The site on this target, an MPN domain-containing protein from Bacillales, poses a problem of mixed chemistry. Its helices present leucines and phenylalanines beside charged side chains, and the adjoining loops expose polar backbone. A binder has to cover nonpolar surface while compensating for the water it strips from polar groups.

Target sequence: MTNPTNQSLEPIYEIVKIKAERRKLPKKYLSENLTDYTVRSPQDFANIAMKFIGDEDREIFLVACLSTKNQIQSLHRCHIGSLNASIVTPREVFKTAFLQNAASIIVGHNHPSGNCTPSPEDIDVTERLKEAGELLGVELLDHLIVCENNFLSLKEKGYM

Starting minibinder, 63 residues: SVQELLEALVRALLGDEDGPPLTPEEVEAFVAQLRARNRARGFDLNSPEFIAAARRIYELLRQ

Folding the sequences together gives this model.
């Protein structure tokens, strides 16, 4: 049993391992939770993201990999910071998208403050992810900032 | 060459943490995926604009 210190840089693998154990759950529960969930609007993804991270007391970054029909294929946490926030990089996001053969992605993160206003860093990471996605052929459809009871779509507000 | 750039980009994207290096077959498969995705979007992978953008992303991935 490995107990890495708070210097672990791979929290996304821990979350992916937890979700990869979906085979231990009946298929009907997986289908009812995420499988066949179609994202038609920012609200559709916000419903998922707010449940997963909306009340977390630290910033958590989510990546949803979508099929060509905009159905969620998988959902990954790719950033967990207890002392210092780790910056999400295009590598961490798009490695997942390529492994999942995703047609597109939607990303989201929470603001524990309850203020969904994007920071300059939020805008910068969005631009970097959008640029990488255009190069790699994995479209970034939106970036949501979620809080416990509300959200903001960067695309809907014109930041993208 | 463009092929070498794409292979480097794929290796930086998928290999490097704590896993074994990608095999040549895996690199070939992911490069093919990258090429197919960009061809479907009409991107010319030999254009100076694409090459410059690919080098920029490669440098970001190396960090």
């Amino acid at each position: 049993m490995t107990n890495p210190t708070n210097q672990s840089l791979e929290p996304i693998y821990e979350i992916v391992k937890i979700k990869a154990e979906r085979r231990k759950l009946p298929k009907k529960y997986l289908s009812e939770n995420l499988t066949d969930y179609t994202v038609r609007s920012p609200q559709d993804f916000a419903n998922i993201a707010m449940k997963f991270i909306g009340d977390e007391d630290r910033e958590i970054f989510l990546v949803a990999c979508l099929s060509t029909k905009n159905q969620i294929q998988s959902l990954h946490r790719c950033h967990i910071g207890s002392l210092n926030a780790s910056i999400v990089t295009p590598r961490e996001v798009f490695k997942t998208a390529f492994l999942q053969n995703a047609a597109s992605i939607i990303v989201g993160h929470n603001h524990p403050s309850g203020n969904c206003t994007p920071s300059p860093e939020d805008i910068d990471v969005t631009e970097r992810l959008k640029e990488a996605g255009e190069l790699l052929g994995v479209e970034l459809l939106d970036h949501l900032i979620v809080c416990e009871n509300n959200f903001l779509s960067l695309k809907e507000k014109g930041y993208m | 060459s463009v092929q070498e750039l794409l292979e480097a980009l794929v290796r930086a994207l998928l290999g490097d943490e704590d896993g074994p290096p990608l095999t040549p077959e895996e690199v070939e498969a992911f490069v093919a995926q990258l090429r197919a995705r960009n061809r479907a979007r009409g991107f010319d992978l030999n254009s100076p604009e694409f090459i410059a953008a690919a080098r920029r992303i490669y440098e970001l991935l190396r960090q």

All structures and outcomes here are predictions from a model, and none has been checked by experiment. Each round mutates the best design so far and is compared with it. Mutations are always in the binder, and target residues are labelled as such.

## Round 1: R37→L

R37, in helix 2, lies against target F98, G137 and V138 and hydrogen-bonds to target N101 and the backbone of A102 and G137. With leucine the design ranks far worse. No reliable pose emerges, probably because leucine's side chain can make none of those bonds.

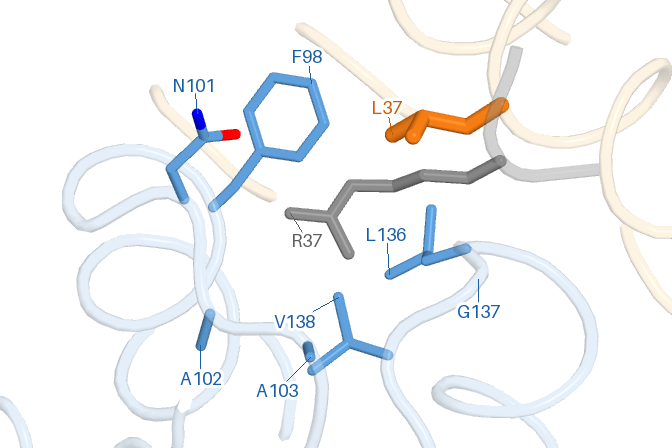
R37→L is shown with the old side chain gray, the new one orange, and target residues, including N101, A102 and G137, blue. Here and below, any dashes link polar atoms that lie close in one sampled model; the text counts only contacts that most of the models share.

## Round 2: L13→W

L13, in helix 1, contacts target R91, F94 and F98. Tryptophan reduces predicted binding and leaves the binder's placement uncertain. Its double ring may not fit a space that suits leucine.

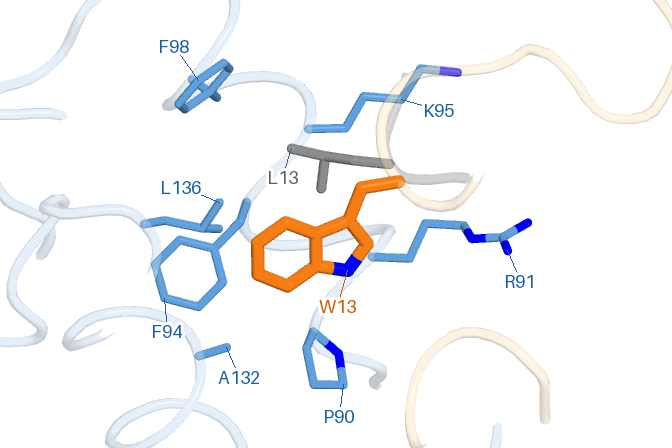
L13→W is shown near target R91, F94 and F98.

## Round 3: L14→A/D16→L

L14 rests on target K95 and F98, while the loop residue D16 has no steady contact. The pair underperforms in silico, with no dependable pose. Losing nonpolar surface at position 14 is a plausible cause, but the two effects cannot be separated.

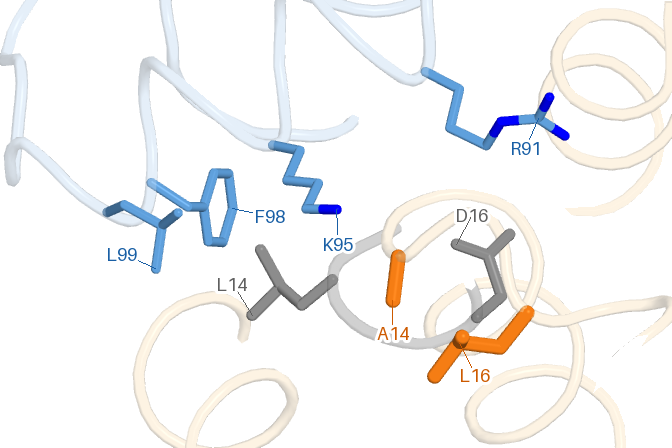
L14→A/D16→L is shown with target R91, K95, F98 and L99.

## Round 4: L34→K

L34, in helix 2, sits against target F98 and L136. Lysine comes out far behind in the prediction, and the complex is poorly defined. Burying a charge between nonpolar side chains is probably costly.

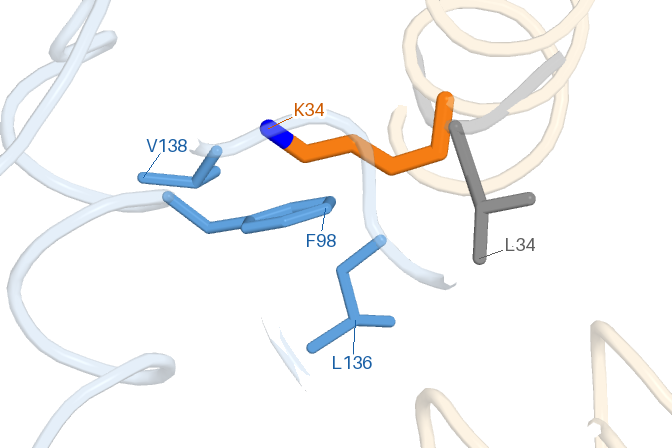
L34→K is overlaid on the earlier pose beside target F98, L136 and V138.

## Round 5: L9→Y

L9, in helix 1, only grazes target L135. Tyrosine ranks worse and gives no trustworthy pose. So slight a contact does not explain the result.

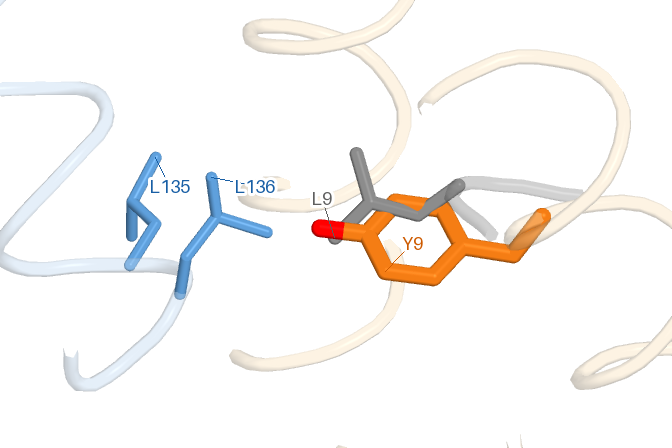
L9→Y is shown near target L135 and L136.

## Round 6: L13→T/A53→G

L13 meets target R91, F94 and F98, and A53, in helix 3, brushes target L135. Predicted binding is reduced, with no settled placement. Threonine offers less nonpolar surface and glycine tends to loosen helices, so either could contribute.

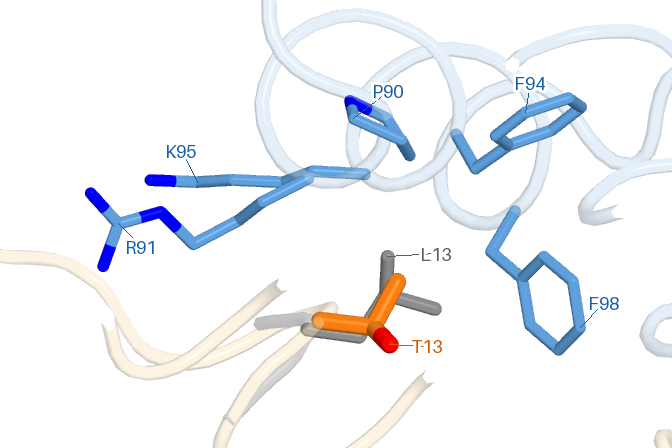
L13→T is overlaid on the earlier pose near target R91, F94 and F98.

## Round 7: R37→P

Proline replaces the arginine that bonds to target N101, A102 and G137. The modelled interaction gets much weaker, and the pose is unresolved. Like leucine, proline lacks arginine's hydrogen-bond donors, and it may also distort helix 2.

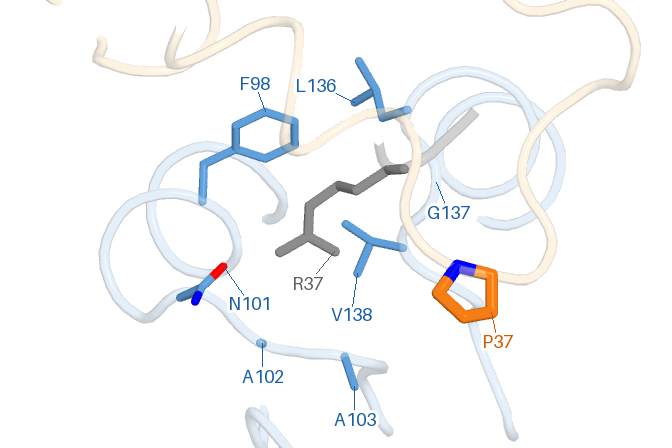
R37→P is overlaid on the earlier pose near target N101, A102 and G137.

## Round 8: F30→Y

F30, in helix 2, covers target F98 and L99. Tyrosine ranks far better and is carried forward.

The ring keeps both partners. L14 now reaches target L99, and Q33 and R37 gain hydrogen bonds to target N101, the latter to its backbone. E17 loses its salt bridge to target R91, and R41 its contact with target G137. The added hydroxyl has no evident partner, so the benefit may come from a subtle reseating of the binder.

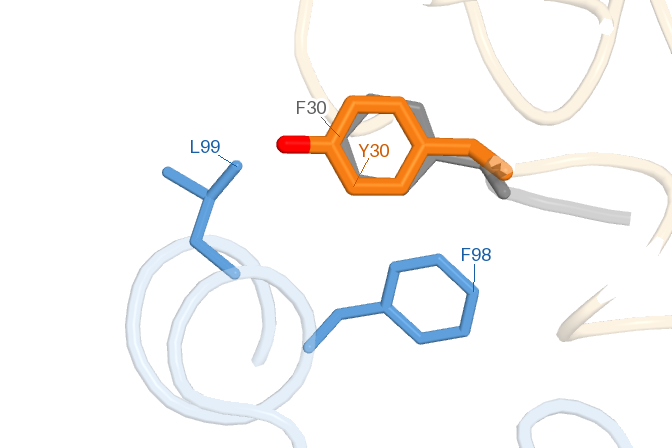
F30→Y is shown against target F98 and L99.

## Round 9: I57→L

In the Y30 design, I57 of helix 3 touches target E131, A132 and L135. Predicted binding is essentially unchanged, and isoleucine stays. Leucine trades target E131 for L136, suggesting some tolerance for different aliphatic shapes.

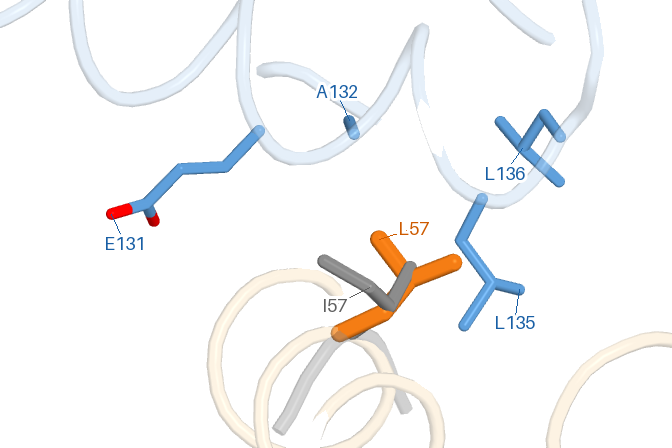
I57→L is shown with target E131, A132, L135 and L136.

## Round 10: A12→I

A12, in helix 1, hydrogen-bonds through its backbone to target R91. Isoleucine comes out behind in the prediction. That bond survives and the E17 salt bridge returns, but G15 loses its backbone bond to target R91. The extra bulk may disturb how this arginine meets the end of the helix.

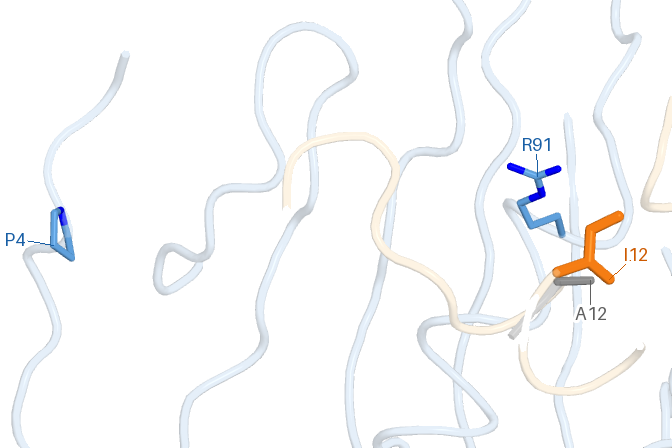
A12→I is shown with target P4 and R91.

## Round 11: L13→F

L13 now nestles among target F94, K95, F98 and L136. Phenylalanine underperforms by a wide margin in silico. It exchanges target K95 and F98 for P90 and R91, while R37 loses its bond to the backbone of target N101. The ring apparently cannot sit where leucine does.

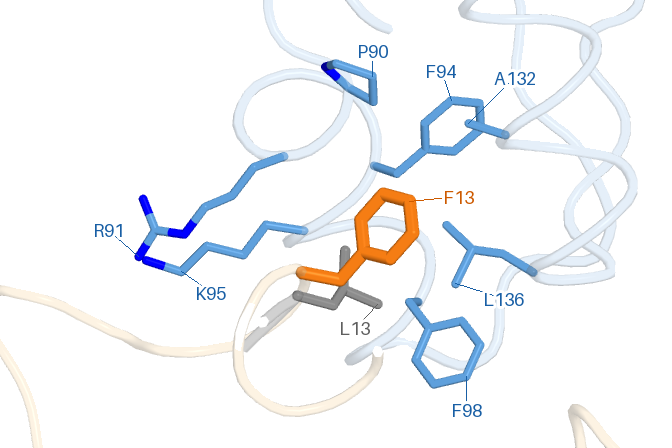
L13→F is shown among target P90, R91, F94, F98 and L136.

## Round 12: L34→M

L34 bridges target F98 and L136. With methionine the modelled interaction gets weaker. Only the contact with target F98 remains, suggesting that branched leucine fills this space better than a flexible, unbranched chain.

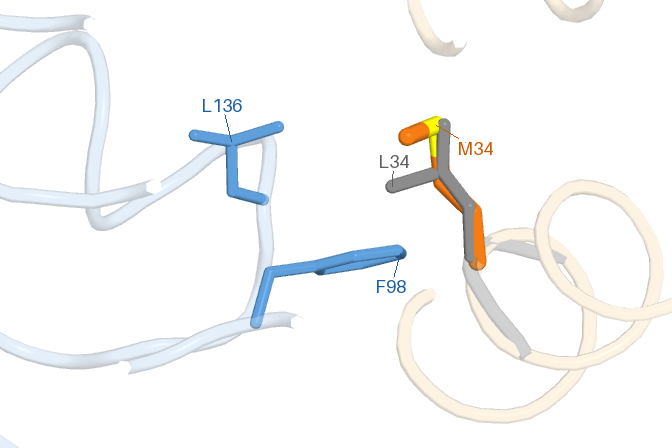
L34→M is shown near target F98 and L136, with the old binder overlaid on the new pose.

## Round 13: L13→D/Q33→I

L13 occupies its niche by target F94 and F98, while Q33 touches target F98 and hydrogen-bonds to N101. The pair ranks far worse and cannot be placed with confidence. Burying aspartate's charge and removing the glutamine amide could both be harmful.

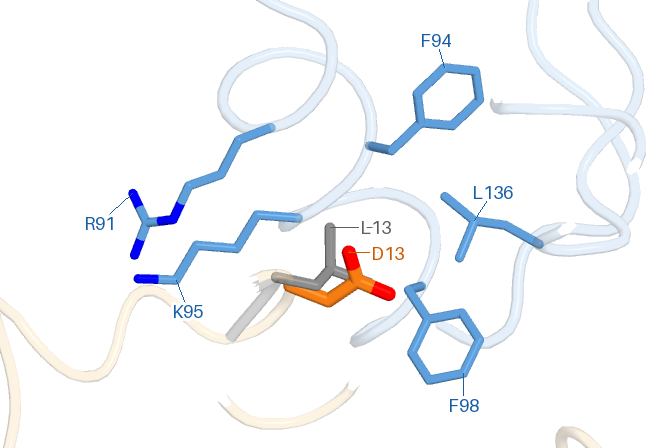
L13→D is overlaid on the earlier pose among target F94, K95, F98 and L136.

## Round 14: L13→V

Valine shortens the side chain that spans target F94, K95, F98 and L136. Predicted binding is sharply reduced. V13 retains only target F98 and L136, and Q33 slips off target F98, although L9 gains contact with target L135. Valine probably underfills the niche.

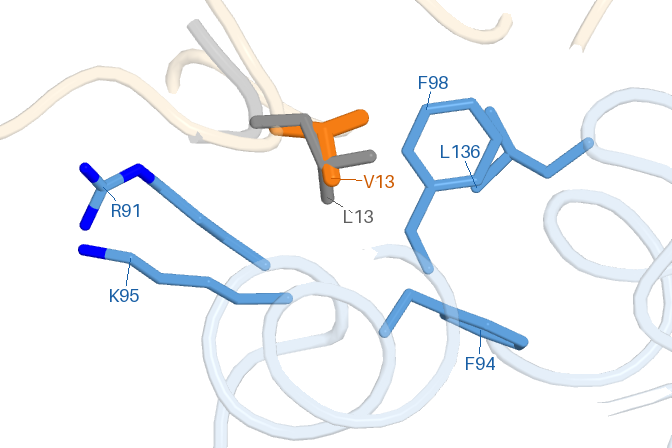
L13→V is shown among target F94, K95, F98 and L136.

## Round 15: R41→S/R62→S

R41, in helix 2, leans on target E134 and hydrogen-bonds to its backbone, whereas R62, in helix 3, has no lasting contact. This variant ranks worse. Neither serine engages the target steadily. Lost reach at position 41 is a likely reason, though that mutation is not tested alone.

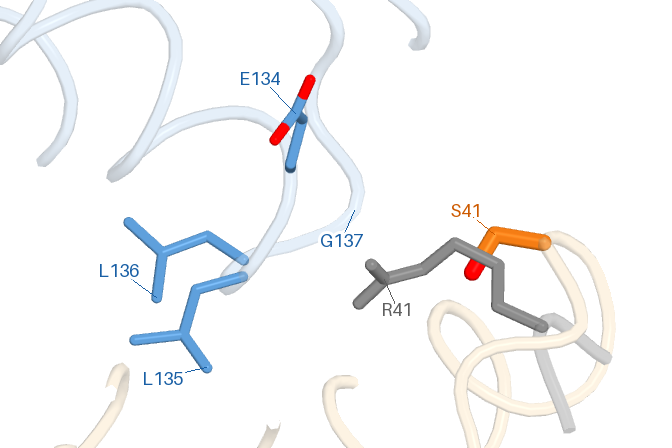
R41→S is shown beside target E134 through G137.

## Round 16: R56→N/R62→Y

R56, in helix 3, forms a salt bridge with target E131, and R62 has no regular target partner. The modelled interaction gets weaker. N56 hardly reaches target E131, while Y62 meets target R91. The new contact may fail to repay the lost charge pairing.

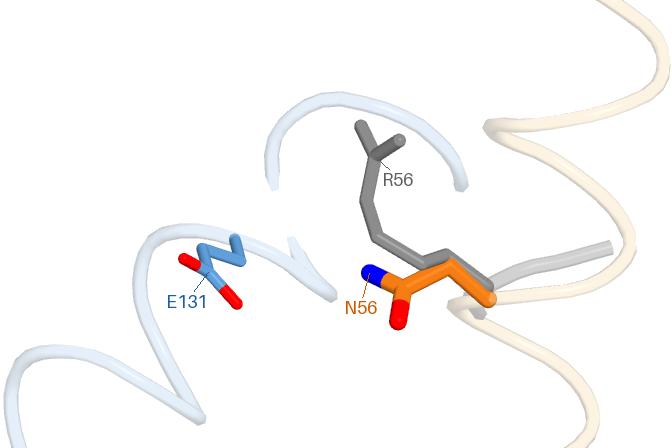
R56→N is shown beside target E131.

## Round 17: R41→Q/I57→V

R41 contacts target E134 and bonds to its backbone, and I57 lies over target E131, A132 and L135. The pair comes out far ahead in the prediction, and both mutations join Y30 in the best design so far.

Q41 keeps the backbone bond, V57 keeps target A132 and L135, and the binder's F43 now rests on target E134. Smaller side chains may allow a closer fit, but neither mutation can be credited alone.

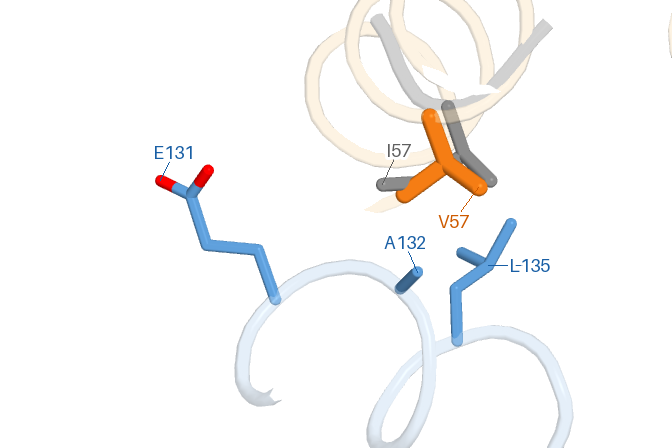
I57→V is shown with target E131, A132 and L135.

## Round 18: L14→F/A53→T

L14 contacts target K95, F98 and L99, and A53 skims target L135. Predicted binding is greatly reduced. F14 keeps the same partners, T53 meets target E131 and L135, and R37 gains target F98, while L13 shifts from target L136 to R91. Despite the added contacts, bulk at either position may push the binder out of its best fit.

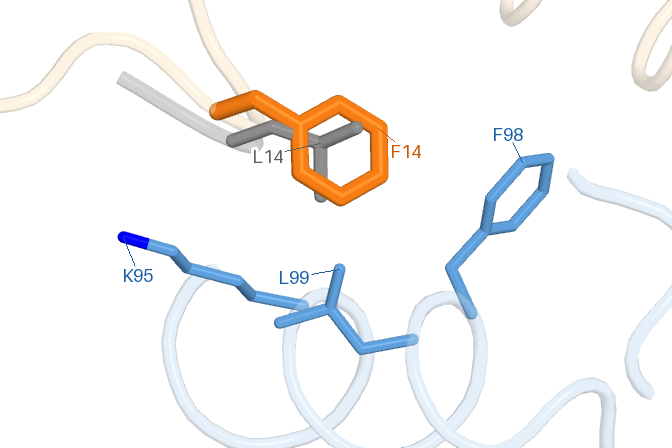
L14→F is shown against target K95, F98 and L99.

## Round 19: L13→W/F43→L

L13 sits among target F94, K95, F98 and L136, with its backbone bonded to target R91, and the loop residue F43 touches target E134. The variant ranks far worse and has no reliable pose. Tryptophan probably fits poorly, as in round 2, and losing the F43 ring may add to the cost.

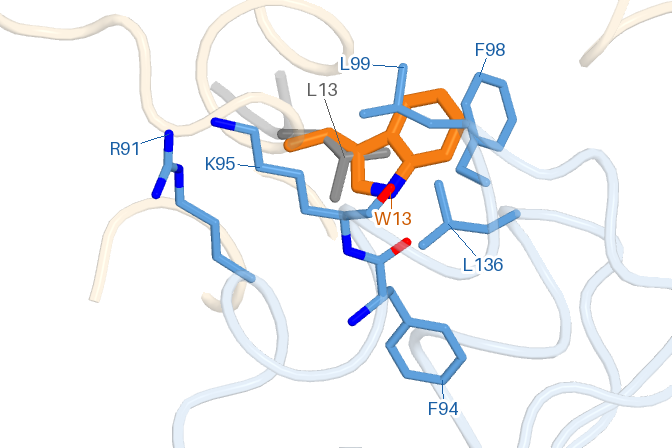
L13→W is overlaid on the earlier pose among target F94, K95, F98 and L136.

## What the target asks of a binder

The best design overall comes from round 17 and carries F30→Y/R41→Q/I57→V. It ranks far better than the start, and its interface is predicted with confidence.

Final sequence: SVQELLEALVRALLGDEDGPPLTPEEVEAYVAQLRARNRAQGFDLNSPEFIAAARRVYELLRQ

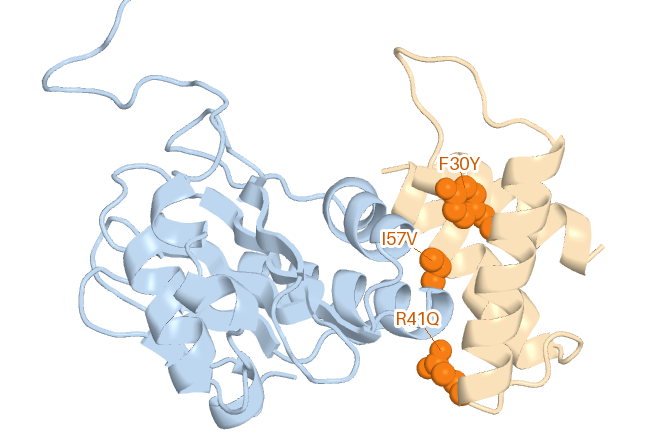
The final complex is shown with the target pale blue, the binder pale orange, and the side chains changed by F30→Y/R41→Q/I57→V as orange spheres.

The predictions favor a closely fitted nonpolar cluster around target F98, formed by the binder's L13, L14, Y30 and L34. Leucine outranks every alternative tried at positions 13 and 34, and tyrosine is strongly preferred to phenylalanine at 30. A second patch around target L135 is covered by the binder's F50, A54 and an aliphatic residue at 57, where shape appears less restricted.

Around these patches, the predictions favor polar side chains long enough to reach their partners. Binder R37 bonds to the target loops at N101, A102 and G137, and R56 pairs with target E131. Position 41 bonds to the backbone of target E134, with glutamine ranking best in combination with V57.

The changes to avoid, by these predictions, are charge within the nonpolar cluster, aromatic or shorter side chains at 13, and loss of the hydrogen bonds at 37. Resizing L14 or shortening R56 also looks unfavorable, though that evidence comes only from paired mutations.